Client: Which surface of the target does this nanobody cover? The target is a NUDIX domain-containing protein from Streptosporangiales, possibly just one domain of it.

Target sequence: MLDGRHSVSVAGVVVDERGRALLMQRRDNGHWEAPGGILEQGESIVAGVQREVLEETGLLVTPVGLTGVYKNIVRSIVALVFRCTVDGGVLTPSEESKAFYWATVEEVRTLANEAFAVRVVDAMAHHATVPIRHHDGVRIIG

Starting nanobody: QVQLQESGGGLVQPGGSLRLSCAASGTTYPIELMGWYRQAPGKERELVASIFTSGLTVYAESVEGRFTISRDNVKNTLYLQMNSLKPEDTAMYYCRDQETNSWGQGTQVTVSS

Predicted structure:
């Protein structure tokens, strides 16, 4: 149980030259999401994004900007989401990832629930400001 | 800010070896992800190898098995051991702090007979 504390997670939305975003299917629940995970203590934020994307997908990426901040109000998790480009590596399933798909905006909205789709769509779009959003794990609340 | 200084480049015959070094300064803690990139004339800059403070590494397929990246976290120094060099390895080699997107000035490696 959370003891009045928040967990921090990071995610890297990898966008290709055609504007498609990389989704991975999680082995533990079958959900489609951008690569990401819990930020380790002693780890910088950007390096955490790079590590999580590498471990889950096999790709080494460069985060090019923060594209949104998302709080799961039920689980007390604050997610920092970055748009990323590929530097190298080869897409490879991991113990955490089952399958991959390069998705259009419409496909993201079909494959992921609202809470997890919005953060990917936000990173695929050009925004003047970085959105801050709240959700319950399924739906956006504000 | 982080400053990066490469050294160790030079002219070498095919099949030879070189060891590149990159000293990082201007920071009080280890740079979490560092790497070597290279750029041949008329080509785009490409990843050669990267290494995290943990020792986790990534190599380009073209150099895997021939090049070895390493680092000294206390000194914030990055190394690239290049063995079995080929003419296609000829390029300007750049050290990069991949976390902050900082680049060194580069060191030339030329492989020719």

Consultant: It covers a helix bearing Val46, Ala47, Gln50, Arg51 and Leu54, the preceding loop with Glu43 and Ser44, and strands carrying Leu60, Thr62 and Asp87. Numbering is sequential along each chain and follows no antibody scheme. All structures and outcomes here are model predictions, untested by experiment.

Client: In what direction, if any, would E32D with R96H move binding?

Consultant: Sharply downward, in the prediction. The binder's CDR3 Arg96 forms a salt bridge with target Asp87 and hydrogen-bonds to Thr62, while its CDR1 Glu32 rests on target Ala47, near the like-charged Glu43. The candidate has no reliable placement, so its new contacts are unknown. Histidine, shorter and mostly neutral, probably loses the bridge, and aspartate keeps the unfavorable charge with less reach.

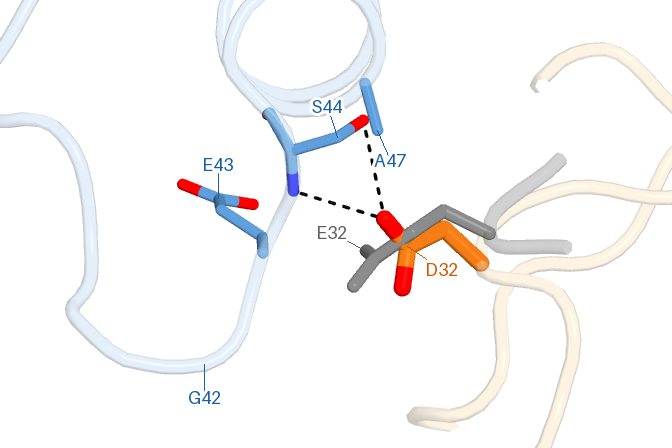
E32D beside target Glu43, Ser44 and Ala47, with the old side chain gray, the new one orange and target residues blue. In every panel, a dashed line is a polar contact in that particular model; the text counts only contacts that most of the models share.

Client: Does the L33H and Q98H candidate enhance binding?

Consultant: No, it greatly reduces predicted binding. Binder Leu33 lies against target Gln50, and binder Gln98 only grazes Gln50, Leu60 and Asp87. With both histidines, no clear complex emerges. A polar ring may fit poorly where leucine sits against the helix, though either mutation could be responsible.

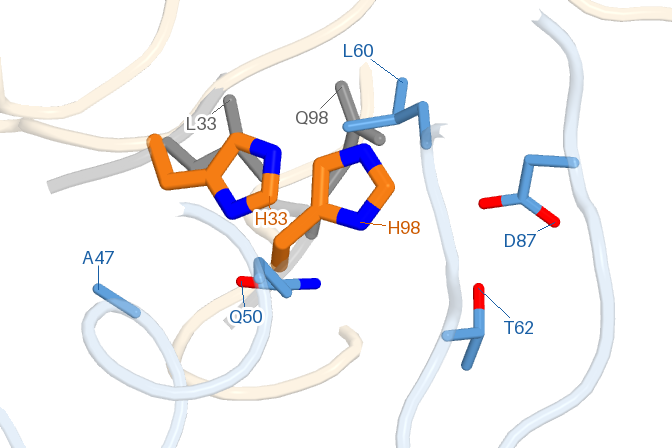
L33H and Q98H overlaid on the parent's pose, with target Ala47, Gln50, Leu60 and Asp87.

Client: True or false: the Y29H, V58I and Q98N candidate binds less tightly than the parent sequence.

Consultant: False; it is predicted to bind more tightly, and becomes the parent sequence. In the binder, CDR2 Ile58 covers target Leu54 and Leu60 as valine does, Asn98 remains a glancing contact, and neither residue at 29 steadily touches the target. Elsewhere, binder Glu32 gains a hydrogen bond and packing with target Ser44, and framework Leu47 now meets target Gly88. Isoleucine may fill the hydrophobic patch better, but its share cannot be separated.

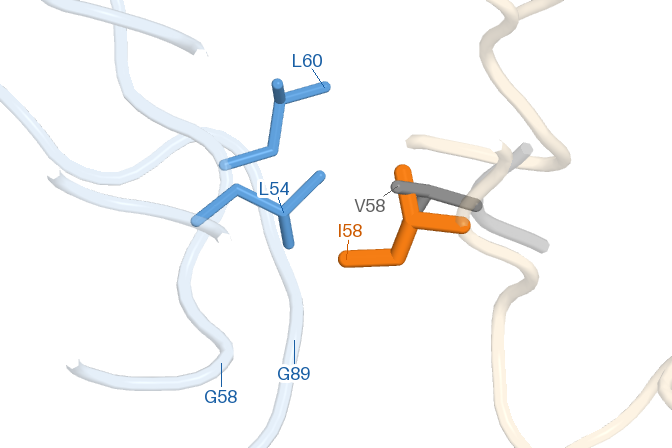
V58I with target Leu54, Gly58, Leu60 and Gly89.

Client: Which way, if any, would L56Y with N98S shift binding?

Consultant: Far downward, according to the model. The binder's CDR2 Leu56 leans on target Leu54, whereas its Asn98 hardly engages. The candidate finds no dependable docking position. Tyrosine may be too bulky for that leucine-to-leucine contact, although the serine could also matter.

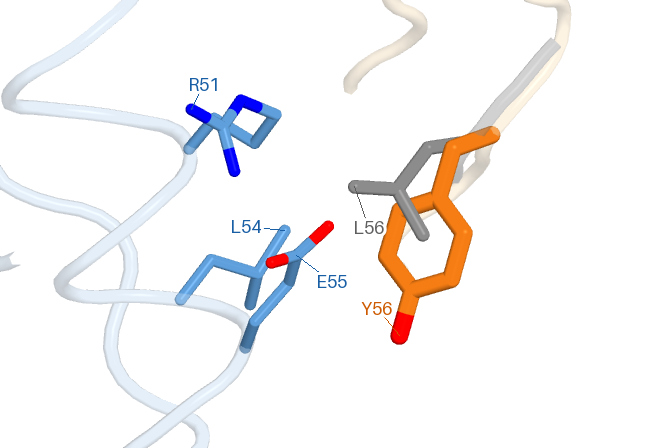
L56Y overlaid on the parent's pose, with target Arg51, Leu54 and Glu55.

Client: Does F52Y with T57I strengthen binding?

Consultant: No, computed binding is much weaker. Binder Phe52, in CDR2, lies across target Gln50 and Arg51, while binder Thr57 makes no lasting contact. The mutated binder cannot be placed with any certainty. Perhaps the added hydroxyl lacks room against the helix, or isoleucine disturbs CDR2 indirectly.

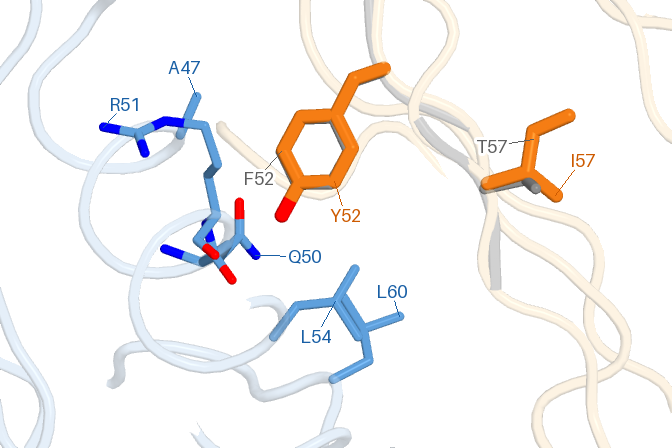
F52Y and T57I overlaid on the parent's pose, with target Gln50, Arg51 and Leu54.

Client: True or false: R96I with N98P binds less tightly than the parent sequence.

Consultant: True, and by a wide predicted margin. No convincing complex forms. Isoleucine cannot reproduce the bonds from binder Arg96 to target Asp87 and Thr62. Binder Asn98 touches the target only lightly, but proline there restricts the backbone and could reshape CDR3.

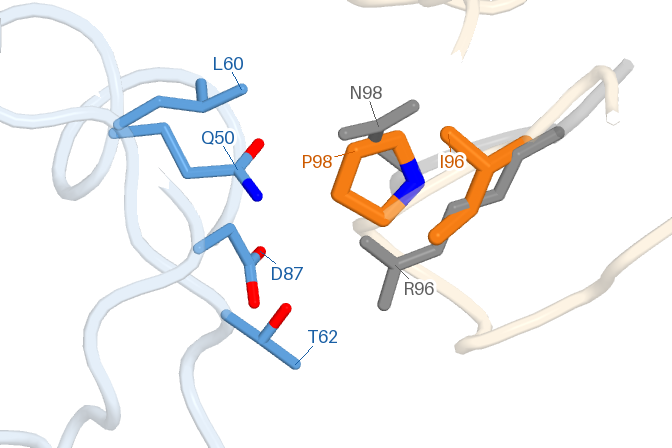
R96I and N98P with target Gln50, Leu60, Thr62 and Asp87.

Client: Where would L33G, S50I and L56A together take binding?

Consultant: Steeply downward, the model suggests. Binder Leu33 and Leu56 rest on target Gln50 and Leu54 respectively, and binder Ser50 just brushes target Leu60. The candidate has no settled orientation. Trimming both leucines removes packing surface, while isoleucine adds bulk where there may be little space.

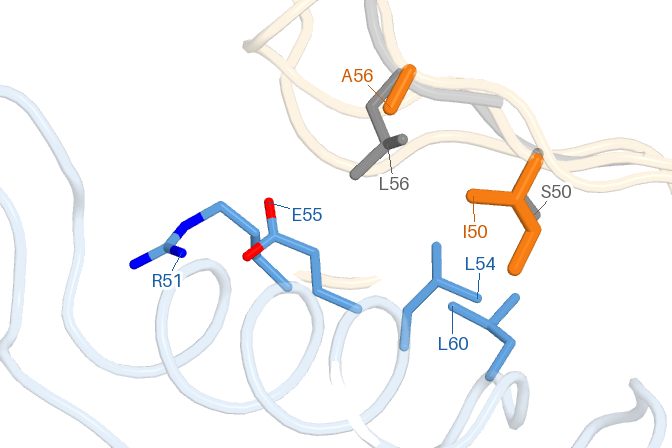
L56A and S50I overlaid on the parent's pose, with target Arg51, Leu54, Glu55 and Leu60.

Client: Does the R96K and E99G candidate enhance binding?

Consultant: Yes, it enhances predicted binding, and both mutations enter the parent sequence. Binder Lys96 keeps arginine's salt bridge to target Asp87 and hydrogen bond to Thr62, as suits another long, positive side chain. Binder Gly99 gives up glutamate's hydrogen bond to target Ser44 and its packing against Val46, merely skimming Val46 and Gln50. These contacts do not explain the gain.

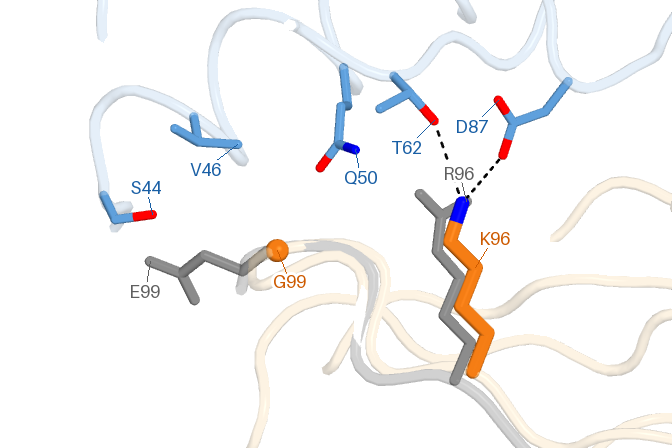
R96K and E99G with target Ser44, Val46, Thr62 and Asp87.

Client: True or false: I58S with K96Y loosens binding relative to the parent sequence.

Consultant: True; modelled binding is far looser. Binder Ile58 covers target Leu54 and Leu60, and binder Lys96 pairs with target Asp87. The candidate lacks a credible bound arrangement. Serine is probably too small and polar for the leucines, and tyrosine offers the aspartate no positive charge.

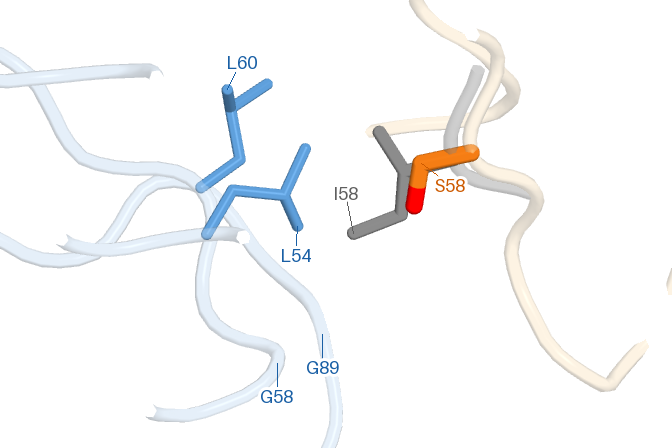
I58S overlaid on the parent's pose, with target Leu54 and Leu60.

Client: In what direction would L33F with K96R move binding?

Consultant: Strongly downward, as computed. The parent's contacts, binder Leu33 on target Gln50 and binder Lys96 with target Thr62 and Asp87, give way to an uncertain placement. Arginine makes those same bonds in earlier parents, so suspicion falls on phenylalanine crowding the helix, without proof.

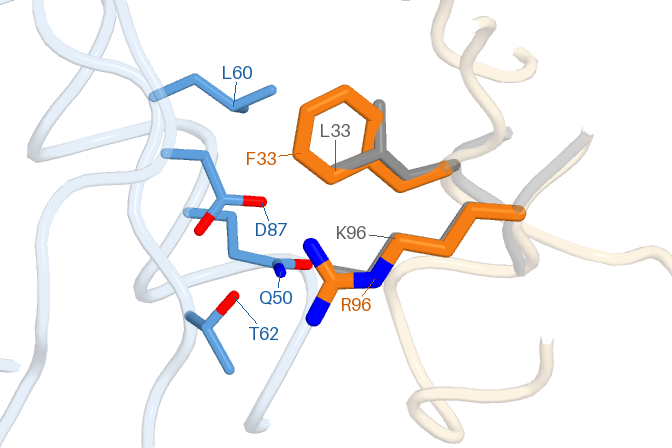
L33F and K96R overlaid on the parent's pose, with target Gln50, Thr62 and Asp87.

Client: Do S50N, I58V and N101D together improve binding?

Consultant: No, expected binding drops steeply. Binder Ser50 and Asn101 sit at the fringe of target Leu60 and Thr62 respectively, and the candidate yields no trustworthy complex. Valine at binder position 58 already reaches target Leu54 and Leu60 in the starting design, so extra bulk at 50 or a negative charge at 101 seems the likelier cause.

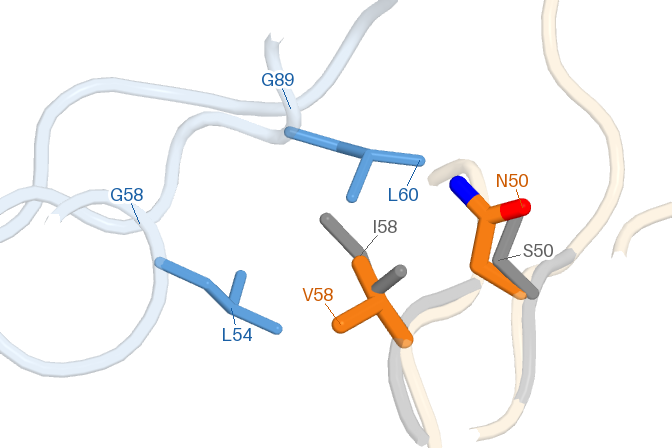
I58V and S50N overlaid on the parent's pose, with target Leu54 and Leu60.

Client: True or false: the L33A and N98S candidate binds less tightly than the parent sequence.

Consultant: True, much less tightly in the prediction. In this parent, binder Leu33 presses on target Gln50, and the backbone of binder Asn98 hydrogen-bonds to that same residue. The candidate's position is unresolved. Serine could in principle keep a backbone bond, whereas alanine removes most of leucine's packing surface. Still, N98S also appears in an earlier losing candidate.

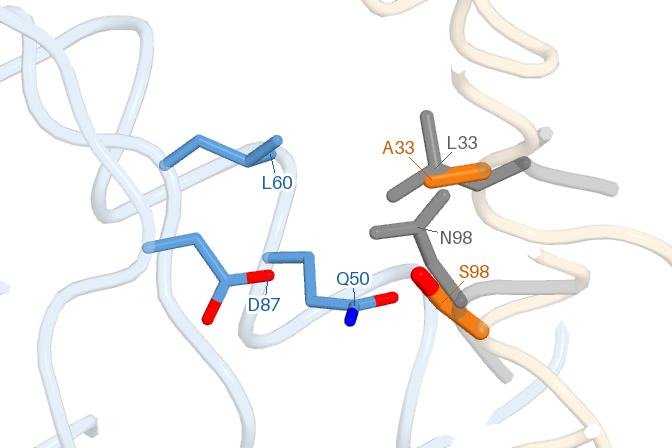
L33A and N98S overlaid on the parent's pose, with target Gln50, Leu60 and Asp87.

Client: Which way would E32Q with G99E move binding?

Consultant: Upward, in the model, so this becomes the parent sequence. Binder Glu32 hydrogen-bonds to target Ser44 and rests against it and Ala47. Gln32 bonds to the target backbone at Gly42 and Ser44 and nestles against Glu43, Ser44 and Ala47. A neutral amide can donate hydrogen bonds and plausibly suits this acidic loop better. Restored binder Glu99 also regains its bond to target Ser44 and its contact with Val46, so neither mutation earns sole credit.

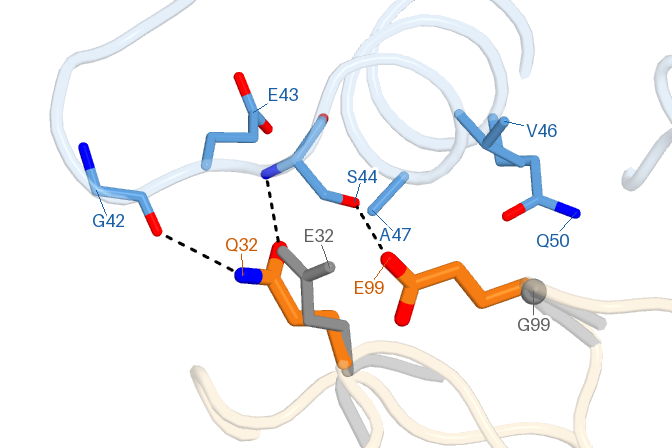
E32Q and G99E with target Gly42, Glu43, Ser44, Val46 and Ala47.

Client: Does F52R with L56E enhance binding?

Consultant: No, it severely reduces predicted binding. Binder Phe52 spans target Gln50, Arg51 and Leu54, and binder Leu56 also covers Leu54. No definite binding mode remains. Charged side chains are likely poor partners for that leucine, and the new arginine may be repelled by target Arg51.

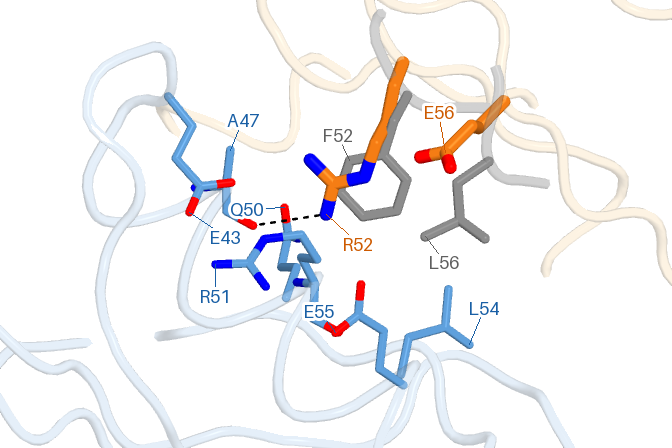
F52R and L56E with target Gln50, Arg51, Leu54 and Glu55.

Client: True or false: L33F with L56V binds more weakly than the parent sequence.

Consultant: True; it is expected to bind far more weakly. Both binder leucines lie on the target helix, at Gln50 and Leu54, and the candidate fails to dock convincingly. Valine may fall short of target Leu54, but a second loss involving L33F adds to the suspicion that the ring does not fit.

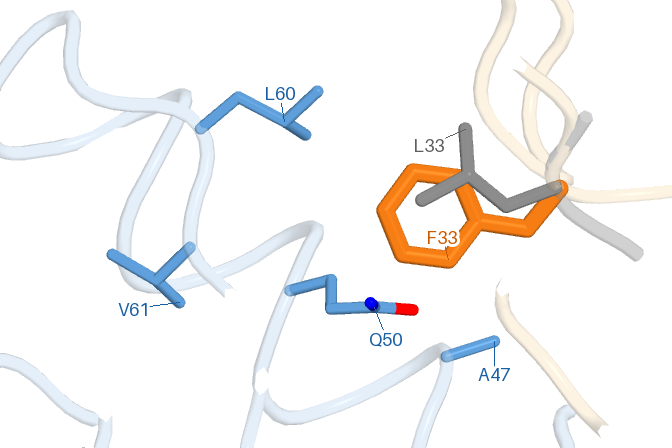
L33F overlaid on the parent's pose, with target Ala47, Gln50, Leu60 and Val61.

Client: In what direction, if any, would L33R with F52L send binding?

Consultant: A long way down, by prediction. Binder Leu33 and Phe52 both touch target Gln50, and with both replaced the model offers no firm placement. Arginine may bury an unpaired charge, while leucine lacks the broad face that phenylalanine lays along the helix.

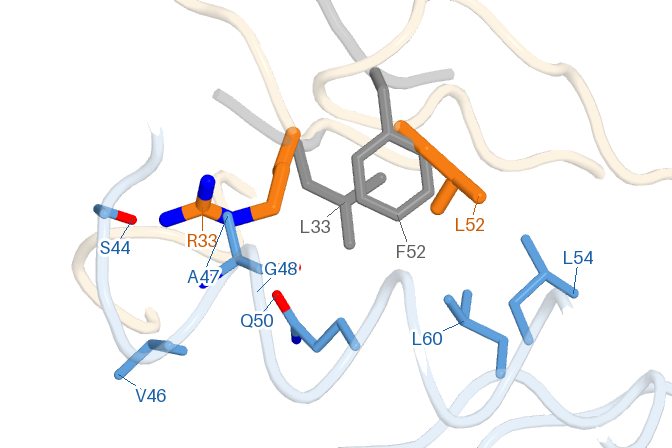
L33R and F52L overlaid on the parent's pose, with target Ala47, Gln50, Leu54 and Leu60.

Client: Does the L33S and E99I candidate improve binding?

Consultant: No, modelled binding falls heavily. The candidate has no well-defined interface. Serine probably cannot replace binder Leu33 against target Gln50, and isoleucine cannot make binder Glu99's hydrogen bond to target Ser44. Since an earlier parent manages without that bond, L33S is the stronger suspect, though isoleucine's branching could also hurt.

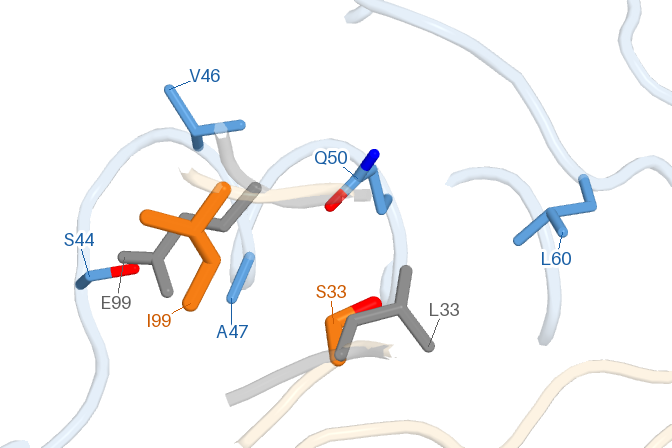
L33S and E99I overlaid on the parent's pose, with target Ser44, Val46 and Gln50.

Client: True or false: Q32N with S50I binds less tightly than the parent sequence.

Consultant: True, with a large computed loss. No reliable complex appears. Asparagine keeps the amide of binder Gln32 but may be too short to reach the target backbone at Gly42 and Ser44. Alternatively, isoleucine may crowd target Leu60, which binder Ser50 scarcely meets.

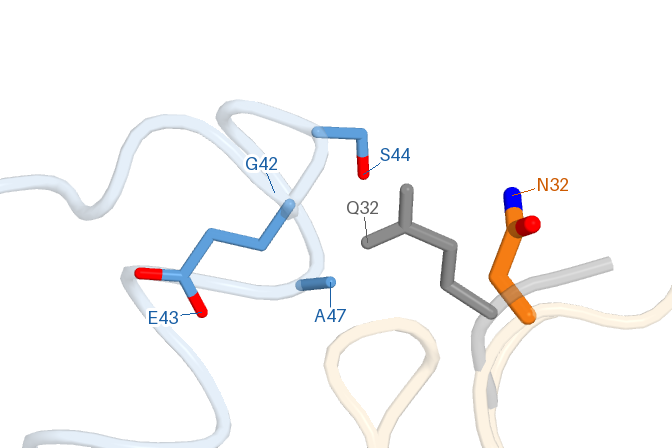
Q32N with target Gly42, Glu43, Ser44 and Ala47.

Client: Which design comes out best overall?

Consultant: The one carrying Y29H, E32Q, V58I, R96K and Q98N. It has a well-defined modelled interface and is predicted to bind far better than the start.

Its sequence is: QVQLQESGGGLVQPGGSLRLSCAASGTTHPIQLMGWYRQAPGKERELVASIFTSGLTIYAESVEGRFTISRDNVKNTLYLQMNSLKPEDTAMYYCKDNETNSWGQGTQVTVSS

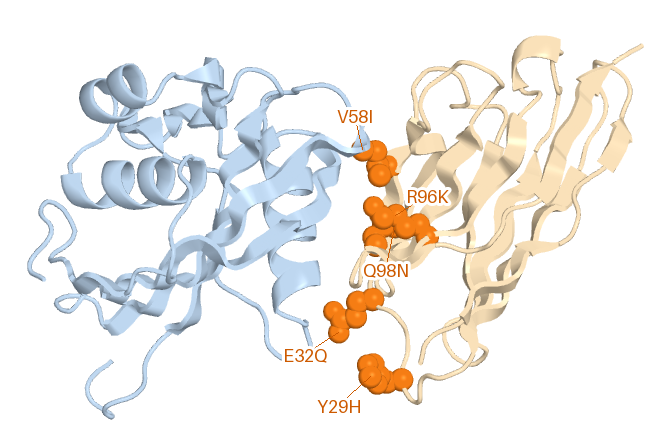
The whole final complex, with the target pale blue, the binder pale orange and side chains that differ from the start as orange spheres.

Client: What does this target want from a binder?

Consultant: The predictions favor a hydrophobic center with polar edges. Binder Leu33, Phe52, Leu56 and Ile58 cover target Gln50, Arg51, Leu54 and Leu60. At one edge, they favor lysine or arginine at binder position 96, facing target Asp87 and Thr62. At the other, they favor binder Gln32 with Glu99 at the loop around target Ser44, although glycine is tolerated at 99. Binder Asn98 reaches target Gln50 through its backbone. Framework Tyr37, Leu47 and Glu61, never varied, meet target Asp87, Leu60 and Val90 respectively.

The predictions disfavor replacing binder Leu33, Phe52 or Leu56, enlarging Ser50, shortening residue 32, putting serine at 58 or removing the positive charge at 96. Because every candidate combines mutations, each of these preferences is an inference.